Mutating a nanobody against a carboxypeptidase-like regulatory domain

The target is the carboxypeptidase-like regulatory domain-containing protein from Seonamhaeicola.

Target sequence: MKTIKLLLLLFFVGNSYLHAQKITGKVSSSKKGLHAVKVYLKGTAKESTTDKSGLFTIENVEPGTYTIVASYDGYKNVEKEITVEGHVTIIRLVLKEDES

Starting nanobody, numbered sequentially along the chain: QVQLQESGGGLVQAGGSLRLSCAASGGTSDLFLMAWFRQAPGKAREFAAGIFIENGKTDYEDSVKGRFTISRDNAKNTMYLQMNSLKPEDTAVYYCAAIDLDEFDSGHYNGKGFYWGKGTQVTVSS

The predicted pose of the binder on its target:
């Protein structure tokens, strides 16, 4: 809980200068959403796990360029460079089975 | 190609309510997400609320949480935004957006698979 951070309110009466940036998207194999995939921003503590439809959201991301990673047992990791600059960044990640 | 038509905008006093509609037509069976964005005078177009087509999960920008409710009638391919407790700062052009993620080039909102309506004006007077 960021707790409205009384300190931020002290600066500018709440929401004046900061917007929570979000990454939202889907992790799939082919077109099927994959449940319980770990999705994270490399080098940060920001992460999420996909739901039953393969959807994920990572909240409270500062603007910047990141490597987003999807990791799932039995699949090759996928890494993608993304730029977070709007309120919501929408990402598609497609995994392929790790079979040879 | 997806076509989007907004309706329901208008003038309302602070504290009032409006319900926006967005009718989607064309290749709508492949949509991943439908959303409402808004653009206040002099500002960038910003996300307000979204709904995932597959499971109905919703997401809201913090300033509208608890006041706005997004929903969708799957049979009519129509998305709604119920806006309650409206404030003058909600004054904006509201745009319907739809995303076909299979065609979407991640990170770009003006490319393949991203579709916009023409917008509907909402004006909240004090």
């Amino acid at each position: 809980m960021k707790t409205i951070k009384l300190l931020l309110l002290l600066f500018f009466v709440g929401n004046s200068y900061l917007h929570a940036q979000k990454i939202t998207g889907k992790v799939s194999s082919s077109k099927k959403g994959l449940h319980a995939v770990k999705v994270y921003l490399k080098g940060t503590a920001k992460e999420s796990t996909t739901d039953k439809s393969g959807l994920f959201t990572i909240e409270n991301v500062e603007p910047g360029t990141y490597t987003i990673v999807a990791s799932y047992d039995g699949y090759k990791n996928v890494e993608k460079e993304i730029t977070v600059e709007g309120h919501v960044t929408i990402i598609r990640l497609v995994l392929k089975e790790d079979e040879s | 190609q997806v076509q989007l038509q907004e309706s329901g905008g208008g003038l309302v006093q602070a504290g009032g309510s409006l319900r926006l509609s967005c009718a989607a037509s064309g290749g709508t069976s492949d949509l991943f997400l439908m959303a409402w964005f808004r653009q206040a005078p002099g500002k960038a177009r910003e996300f307000a609320a979204g709904i995932f087509i597959e499971n109905g999960k919703t997401d809201y920008e913090d300033s509208v949480k608890g006041r706005f409710t997004i929903s969708r009638d799957n049979a009519k391919n129509t998305m709604y935004l119920q806006m309650n407790s409206l404030k003058p700062e909600d004054t904006a052009v509201y745009y319907c957006a739809a995303i076909d993620l299979d065609e979407f080039d991640s990170g770009h909102y003006n490319g393949k698979g991203f579709y916009w309506g023409k917008g509907t004006q909402v004006t909240v007077s004090s």

All structures and outcomes here are model-based predictions, and none has been tested experimentally.

Would the D102->R variant, mutated in the binder's CDR3, bind the target more weakly than the starting design, or more strongly? Probably neither; the predictions are roughly equal. D102 forms salt bridges with the target's K31 and R92, as well as a backbone hydrogen bond to R92. Arginine brings a positive charge to this positive patch and keeps no stable contact. That this costs so little suggests the salt bridges are dispensable. The starting design remains the incumbent, the best design so far.

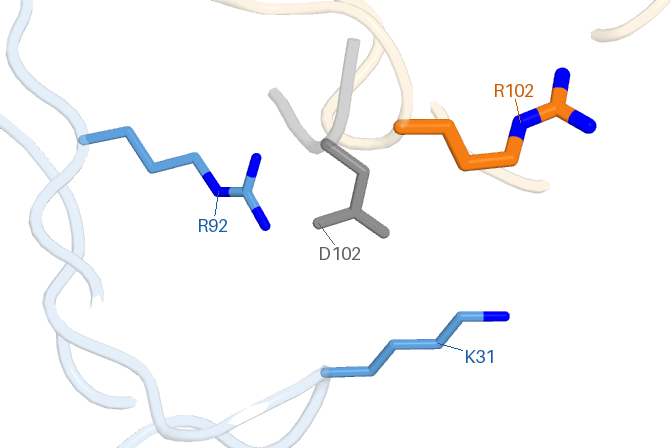
D102->R beside the target's K31 and R92, with the old side chain gray, the new one orange and target residues blue. These views use one predicted model apiece and draw its polar contacts as dashes; the discussion ignores those that don't recur across predictions.

True or false: E54->S in CDR2, together with D102->E, would cost the binder some of its binding. False; binding is predicted to be retained. Serine gives up E54's salt bridge to the target's K26 and only grazes S53 and L55. E102 rests against the target's K31 without the old salt bridges, and the binder's Y109 loses its hydrogen bond to the backbone of target V88. These charge pairs again seem to matter little, perhaps because water competes for them. Neither mutation is kept.

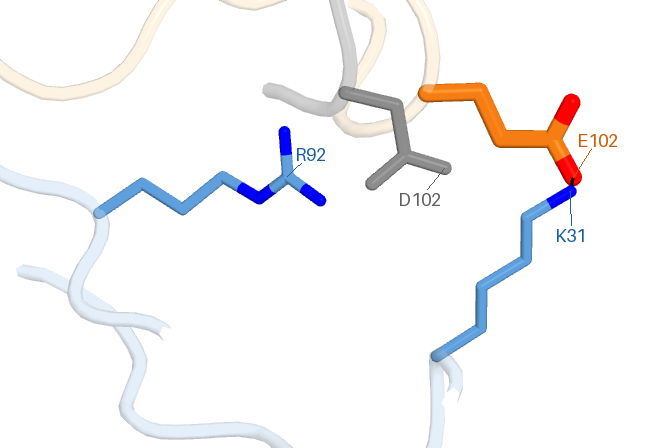
D102->E with the target's K31 and R92.

Is E103->D, in CDR3, expected to be affinity-enhancing or affinity-reducing? It is expected to be neither. The side chain shortens but keeps its charge, and neither version holds a lasting contact with the target. A hydrogen bond appears elsewhere, between binder D59 and target H87, without evident benefit. The incumbent stays.

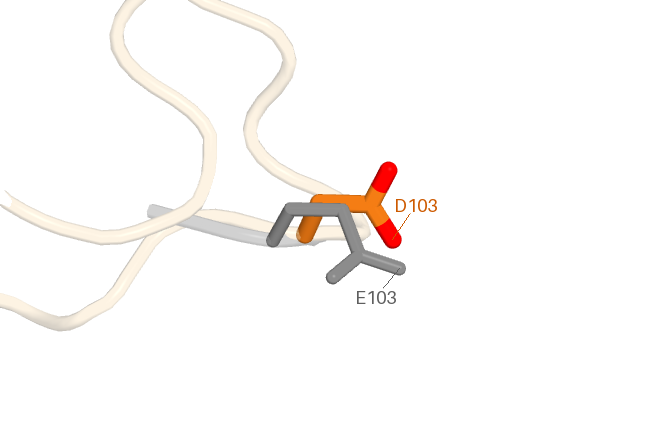
E103->D, with no target residue close enough to be drawn.

Is it true that F32->Y in CDR1, combined with D59->E in CDR2, would leave binding unaffected? Yes, predicted binding is essentially unaffected. F32 lies against the target's G25, K26 and L55. Tyrosine loses K26 but adds a hydrogen bond to the G25 backbone, while E59 preserves D59's salt bridge to target K22. The binder's Y109 again loses its bond to V88. Gains and losses may cancel, and the pair is set aside.

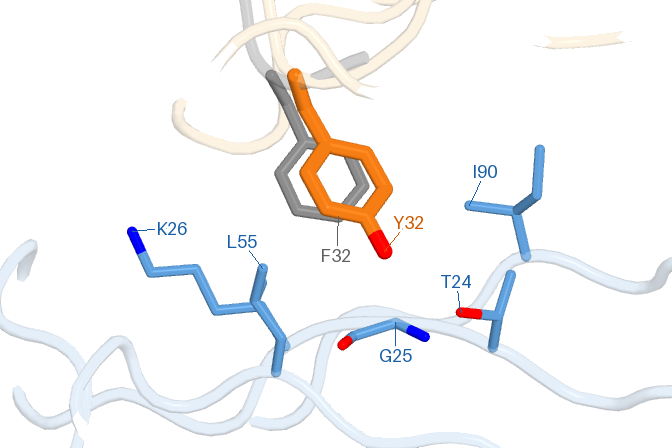
F32->Y among the target's T24, G25, K26, L55 and I90.

Would the E54->I variant bind more weakly than the incumbent, or more strongly? Probably neither; the two are modelled as about equal. Isoleucine cannot form the salt bridge to the target's K26, and it makes only glancing contact with S53 and L55. Like serine before it, it suggests that this CDR2 position does not need a charge. The incumbent is unchanged.

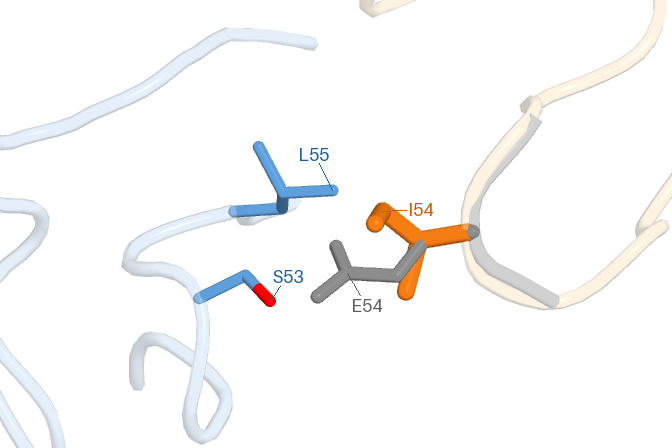
E54->I near the target's S53 and L55, with the old binder laid onto the new pose.

True or false: Y109->L, in CDR3, would cost the binder some binding. False; computed binding holds. Y109 packs against the target's I90 and hydrogen-bonds to the V88 backbone, whereas leucine finds no steady partner. The binder shifts, however. Its E54 trades the K26 salt bridge for a hydrogen bond to target S53, D59 bonds to target H87, and L101 meets target G25. The new pose may compensate for the missing ring. The mutation is not kept.

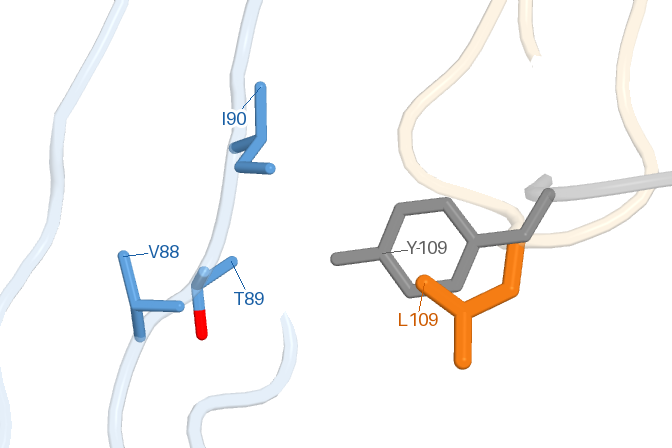
Y109->L with the target's V88, T89 and I90.

Is the CDR3 pair L101->R and F104->S expected to enhance affinity or reduce it? It is expected to do neither. L101 leans on the target's R92 and F104 on I90, while their polar replacements merely brush K31 and K96, respectively. The pose moves again. The binder's framework residue F47 takes up I90 as I99 lets go, and S106 reaches target L93 and the V94 backbone. Such rearrangement suggests a loosely settled interface. The starting design remains the incumbent.

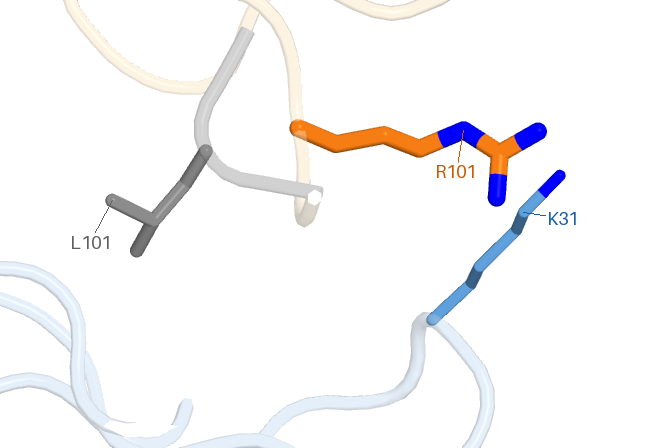
L101->R near the target's K31, with the old binder laid onto the new pose.

Is it true that E54->I, combined with S106->Q in CDR3, would leave binding unaffected? No, predicted binding rises greatly. I54 now packs against the target's S53 and L55 instead of pairing with K26. S106 touched target I91 and bonded to the R92 backbone; the longer glutamine lies across I82 and I91 and hydrogen-bonds to the T83 backbone on the neighboring strand. The binder's Y109 gains a backbone-to-backbone bond with target V88, H108 meets T89, and F32 reaches I90, while the framework's F47 and E61 lose contacts.

Since E54->I alone changed little, glutamine is the likelier driver, perhaps by anchoring CDR3 along the target's strands. It is never tried alone, though, so the two may cooperate. Both mutations enter the new incumbent.

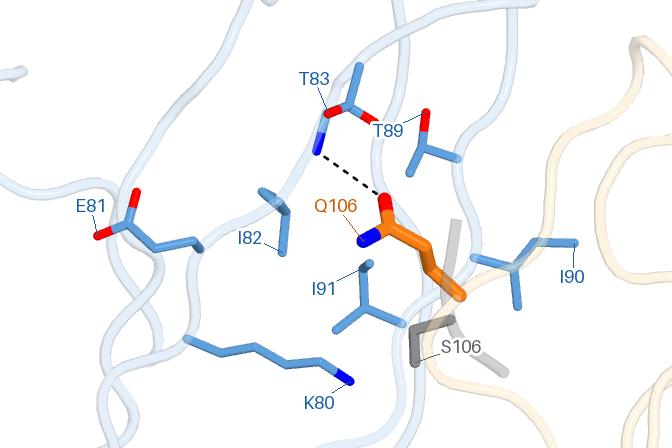
S106->Q among target residues including I82, T83 and I91.

Would the L101->S variant bind more weakly than this incumbent, or more strongly? More strongly, the prediction says. Leucine rested on the target's R92, whereas serine hydrogen-bonds to target K26 through both its side chain and its backbone. Nearby in CDR3, D102 gains packing on target K31, and F104 on I90 and I91. A small polar residue plausibly suits the lysine and lets the loop settle closer. The mutation is carried forward.

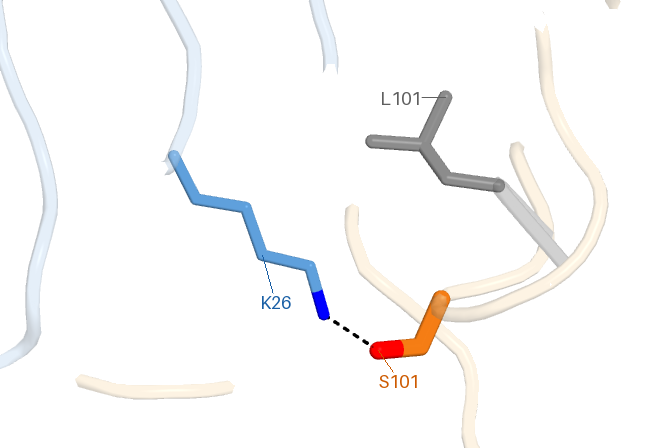
L101->S with the target's K26, the old binder laid onto the new pose.

True or false: F32->Y, made alone in the present incumbent, would cost binding. True; much of the predicted binding is lost. Tyrosine keeps the target's G25, L55 and I90 but loses K26, and this time it makes no hydrogen bond to G25. The same mutation was tolerated alongside D59->E in the starting design. One possible explanation is that the interface, with S101 now engaging K26, has become less able to accommodate the hydroxyl. F32 stays.

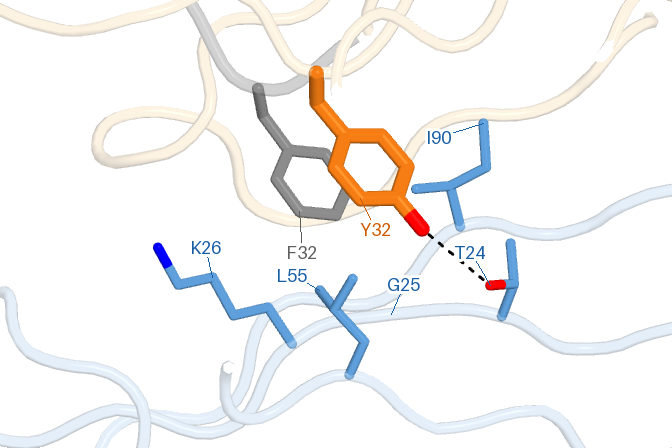
F32->Y with the target's T24, G25, K26, L55 and I90.

Is Q106->N expected to be affinity-enhancing or affinity-reducing? It is expected to be strongly reducing. In the incumbent, Q106 hydrogen-bonds to the backbone of the target's E81 and T83 while packing on I82 and I91. With asparagine, the binder cannot be placed on the target with confidence. The amide is the same but sits one carbon closer to the backbone, so reach is probably what is missing. Q106 is retained.

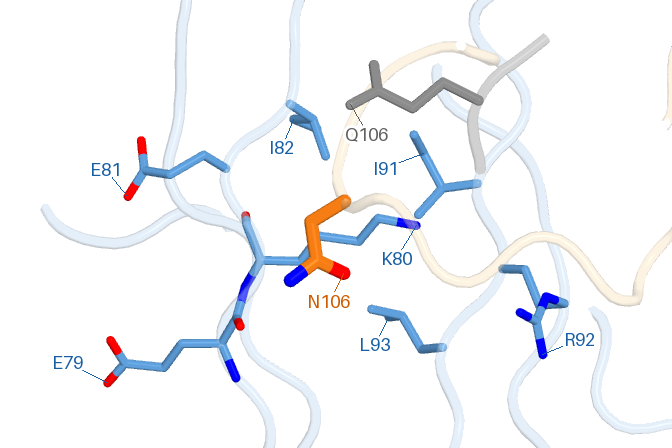
Q106->N, laid onto the earlier design's pose, near target residues including E81, I82 and I91.

Is it true that Q106->H together with Y109->F would leave binding unaffected? No, predicted binding drops sharply. No reliable pose emerges, so there are no new contacts to inspect. Histidine's rigid ring may be unable to copy glutamine's bonds to the target backbone, and phenylalanine removes the hydroxyl from a residue that packs on target V88 and I90. Either mutation, or both, could be responsible, and neither is kept.

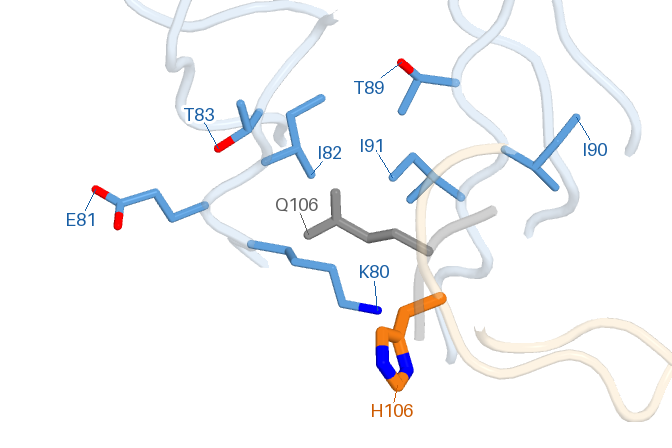
Q106->H among target residues including E81, I82, T83 and I91.

Would the Y109->M variant bind more weakly than the incumbent, or more strongly? Far more weakly, by prediction. Y109 pairs its backbone with the target's V88 and covers V88 and I90; with methionine, the pose becomes uncertain. Methionine could in principle make the same backbone bond, which points to the tyrosine side chain as a support for this arrangement. Leucine was tolerated here earlier, but in a design that could shift and had yet to gain that backbone pairing. Y109 stays.

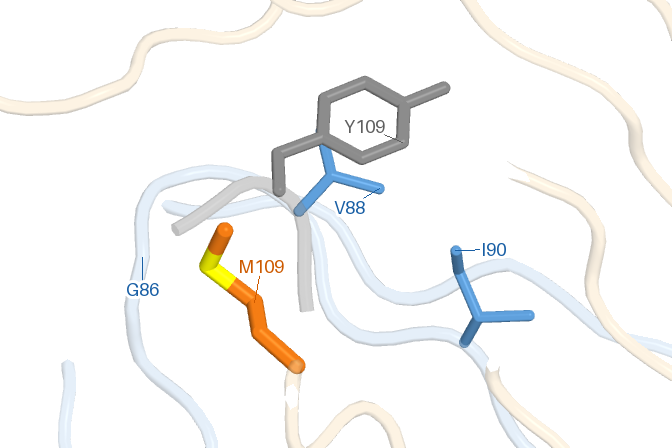
Y109->M, laid onto the earlier design's pose, with the target's G86, V88 and I90.

True or false: N110->S, in CDR3, would cost the binder some binding. False; binding is expected to be retained. N110 hydrogen-bonds to E85 and touches G86 in a target loop. The shorter serine loses the bond and scarcely reaches G86, so these contacts appear to be secondary. The incumbent keeps N110.

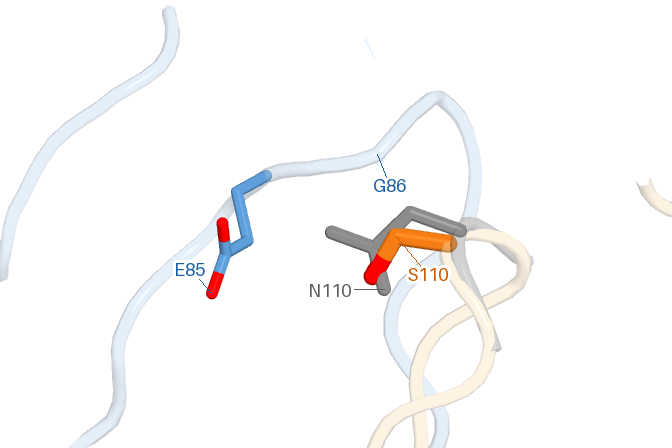
N110->S beside the target's E85 and G86.

Is G107->A, in CDR3, expected to enhance affinity or reduce it? It is expected to enhance it. G107 makes a backbone-to-backbone hydrogen bond with the target's I90. Alanine preserves that bond and packs its methyl group against I90, while the binder's D105 gains a backbone pairing with target R92. Alanine is less flexible than glycine, so it may also help hold CDR3 extended along the target strand. This variant becomes the incumbent.

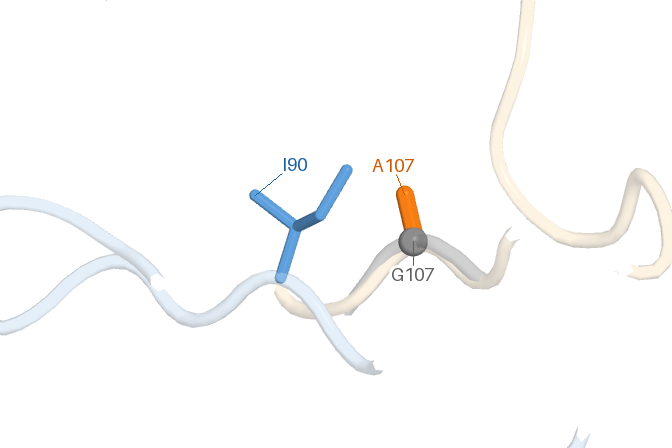
G107->A against the target's I90.

Is it true that N55->V with D59->E, both in CDR2, would leave binding unaffected? Yes, it is essentially unaffected in the prediction. The binder's N55 only skims the target's D51, S53 and L55. Valine packs on L55, and E59 keeps the salt bridge to target K22. However, binder I54 loses its packing on S53 and L55, and I99 loses I90, so contacts seem to be exchanged with no net gain. Neither mutation is kept.

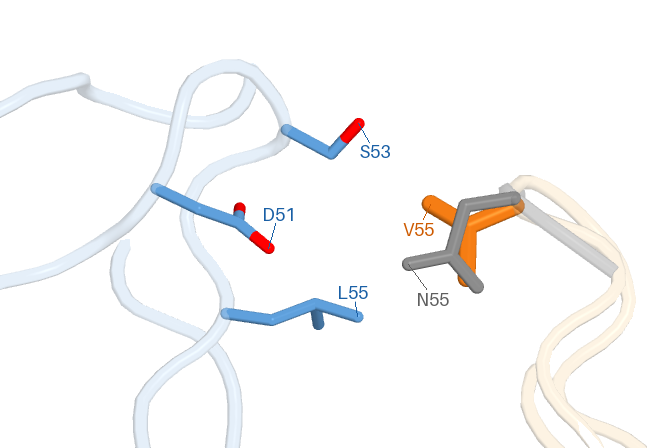
N55->V near the target's D51, S53 and L55.

The best design overall carries E54->I, L101->S, S106->Q and G107->A. It is predicted to bind far better than the starting design, with a confidently modelled interface.

Final sequence: QVQLQESGGGLVQAGGSLRLSCAASGGTSDLFLMAWFRQAPGKAREFAAGIFIINGKTDYEDSVKGRFTISRDNAKNTMYLQMNSLKPEDTAVYYCAAIDSDEFDQAHYNGKGFYWGKGTQVTVSS

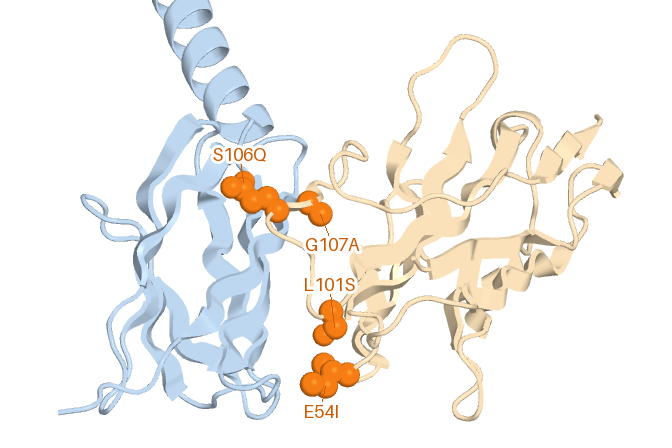
The final complex, with the target pale blue, the binder pale orange and side chains that differ from the start as orange spheres.

For this target, the predictions favor a CDR3 that runs along the strand from V88 to R92, pairing backbones through binder positions 105, 107 and 109. They favor nonpolar cover for the target's I90, supplied by the binder's F32, I99, F104, A107 and Y109. Position 106 does best with glutamine, long enough to cross the target's I82 and I91 and bond to the backbone of E81 and T83. Position 107 prefers alanine to glycine, and position 101 suits a small polar serine facing target K26. Isoleucine fits at 54, though it brings no predicted gain alone.

Once this arrangement is in place, the predictions argue against shortening Q106, putting methionine at 109, combining H106 with F109, or adding a hydroxyl to F32. The starting salt bridges from binder positions 54 and 102, and the later hydrogen bond from 110, appear much less important than backbone pairing and close packing along the target's strands.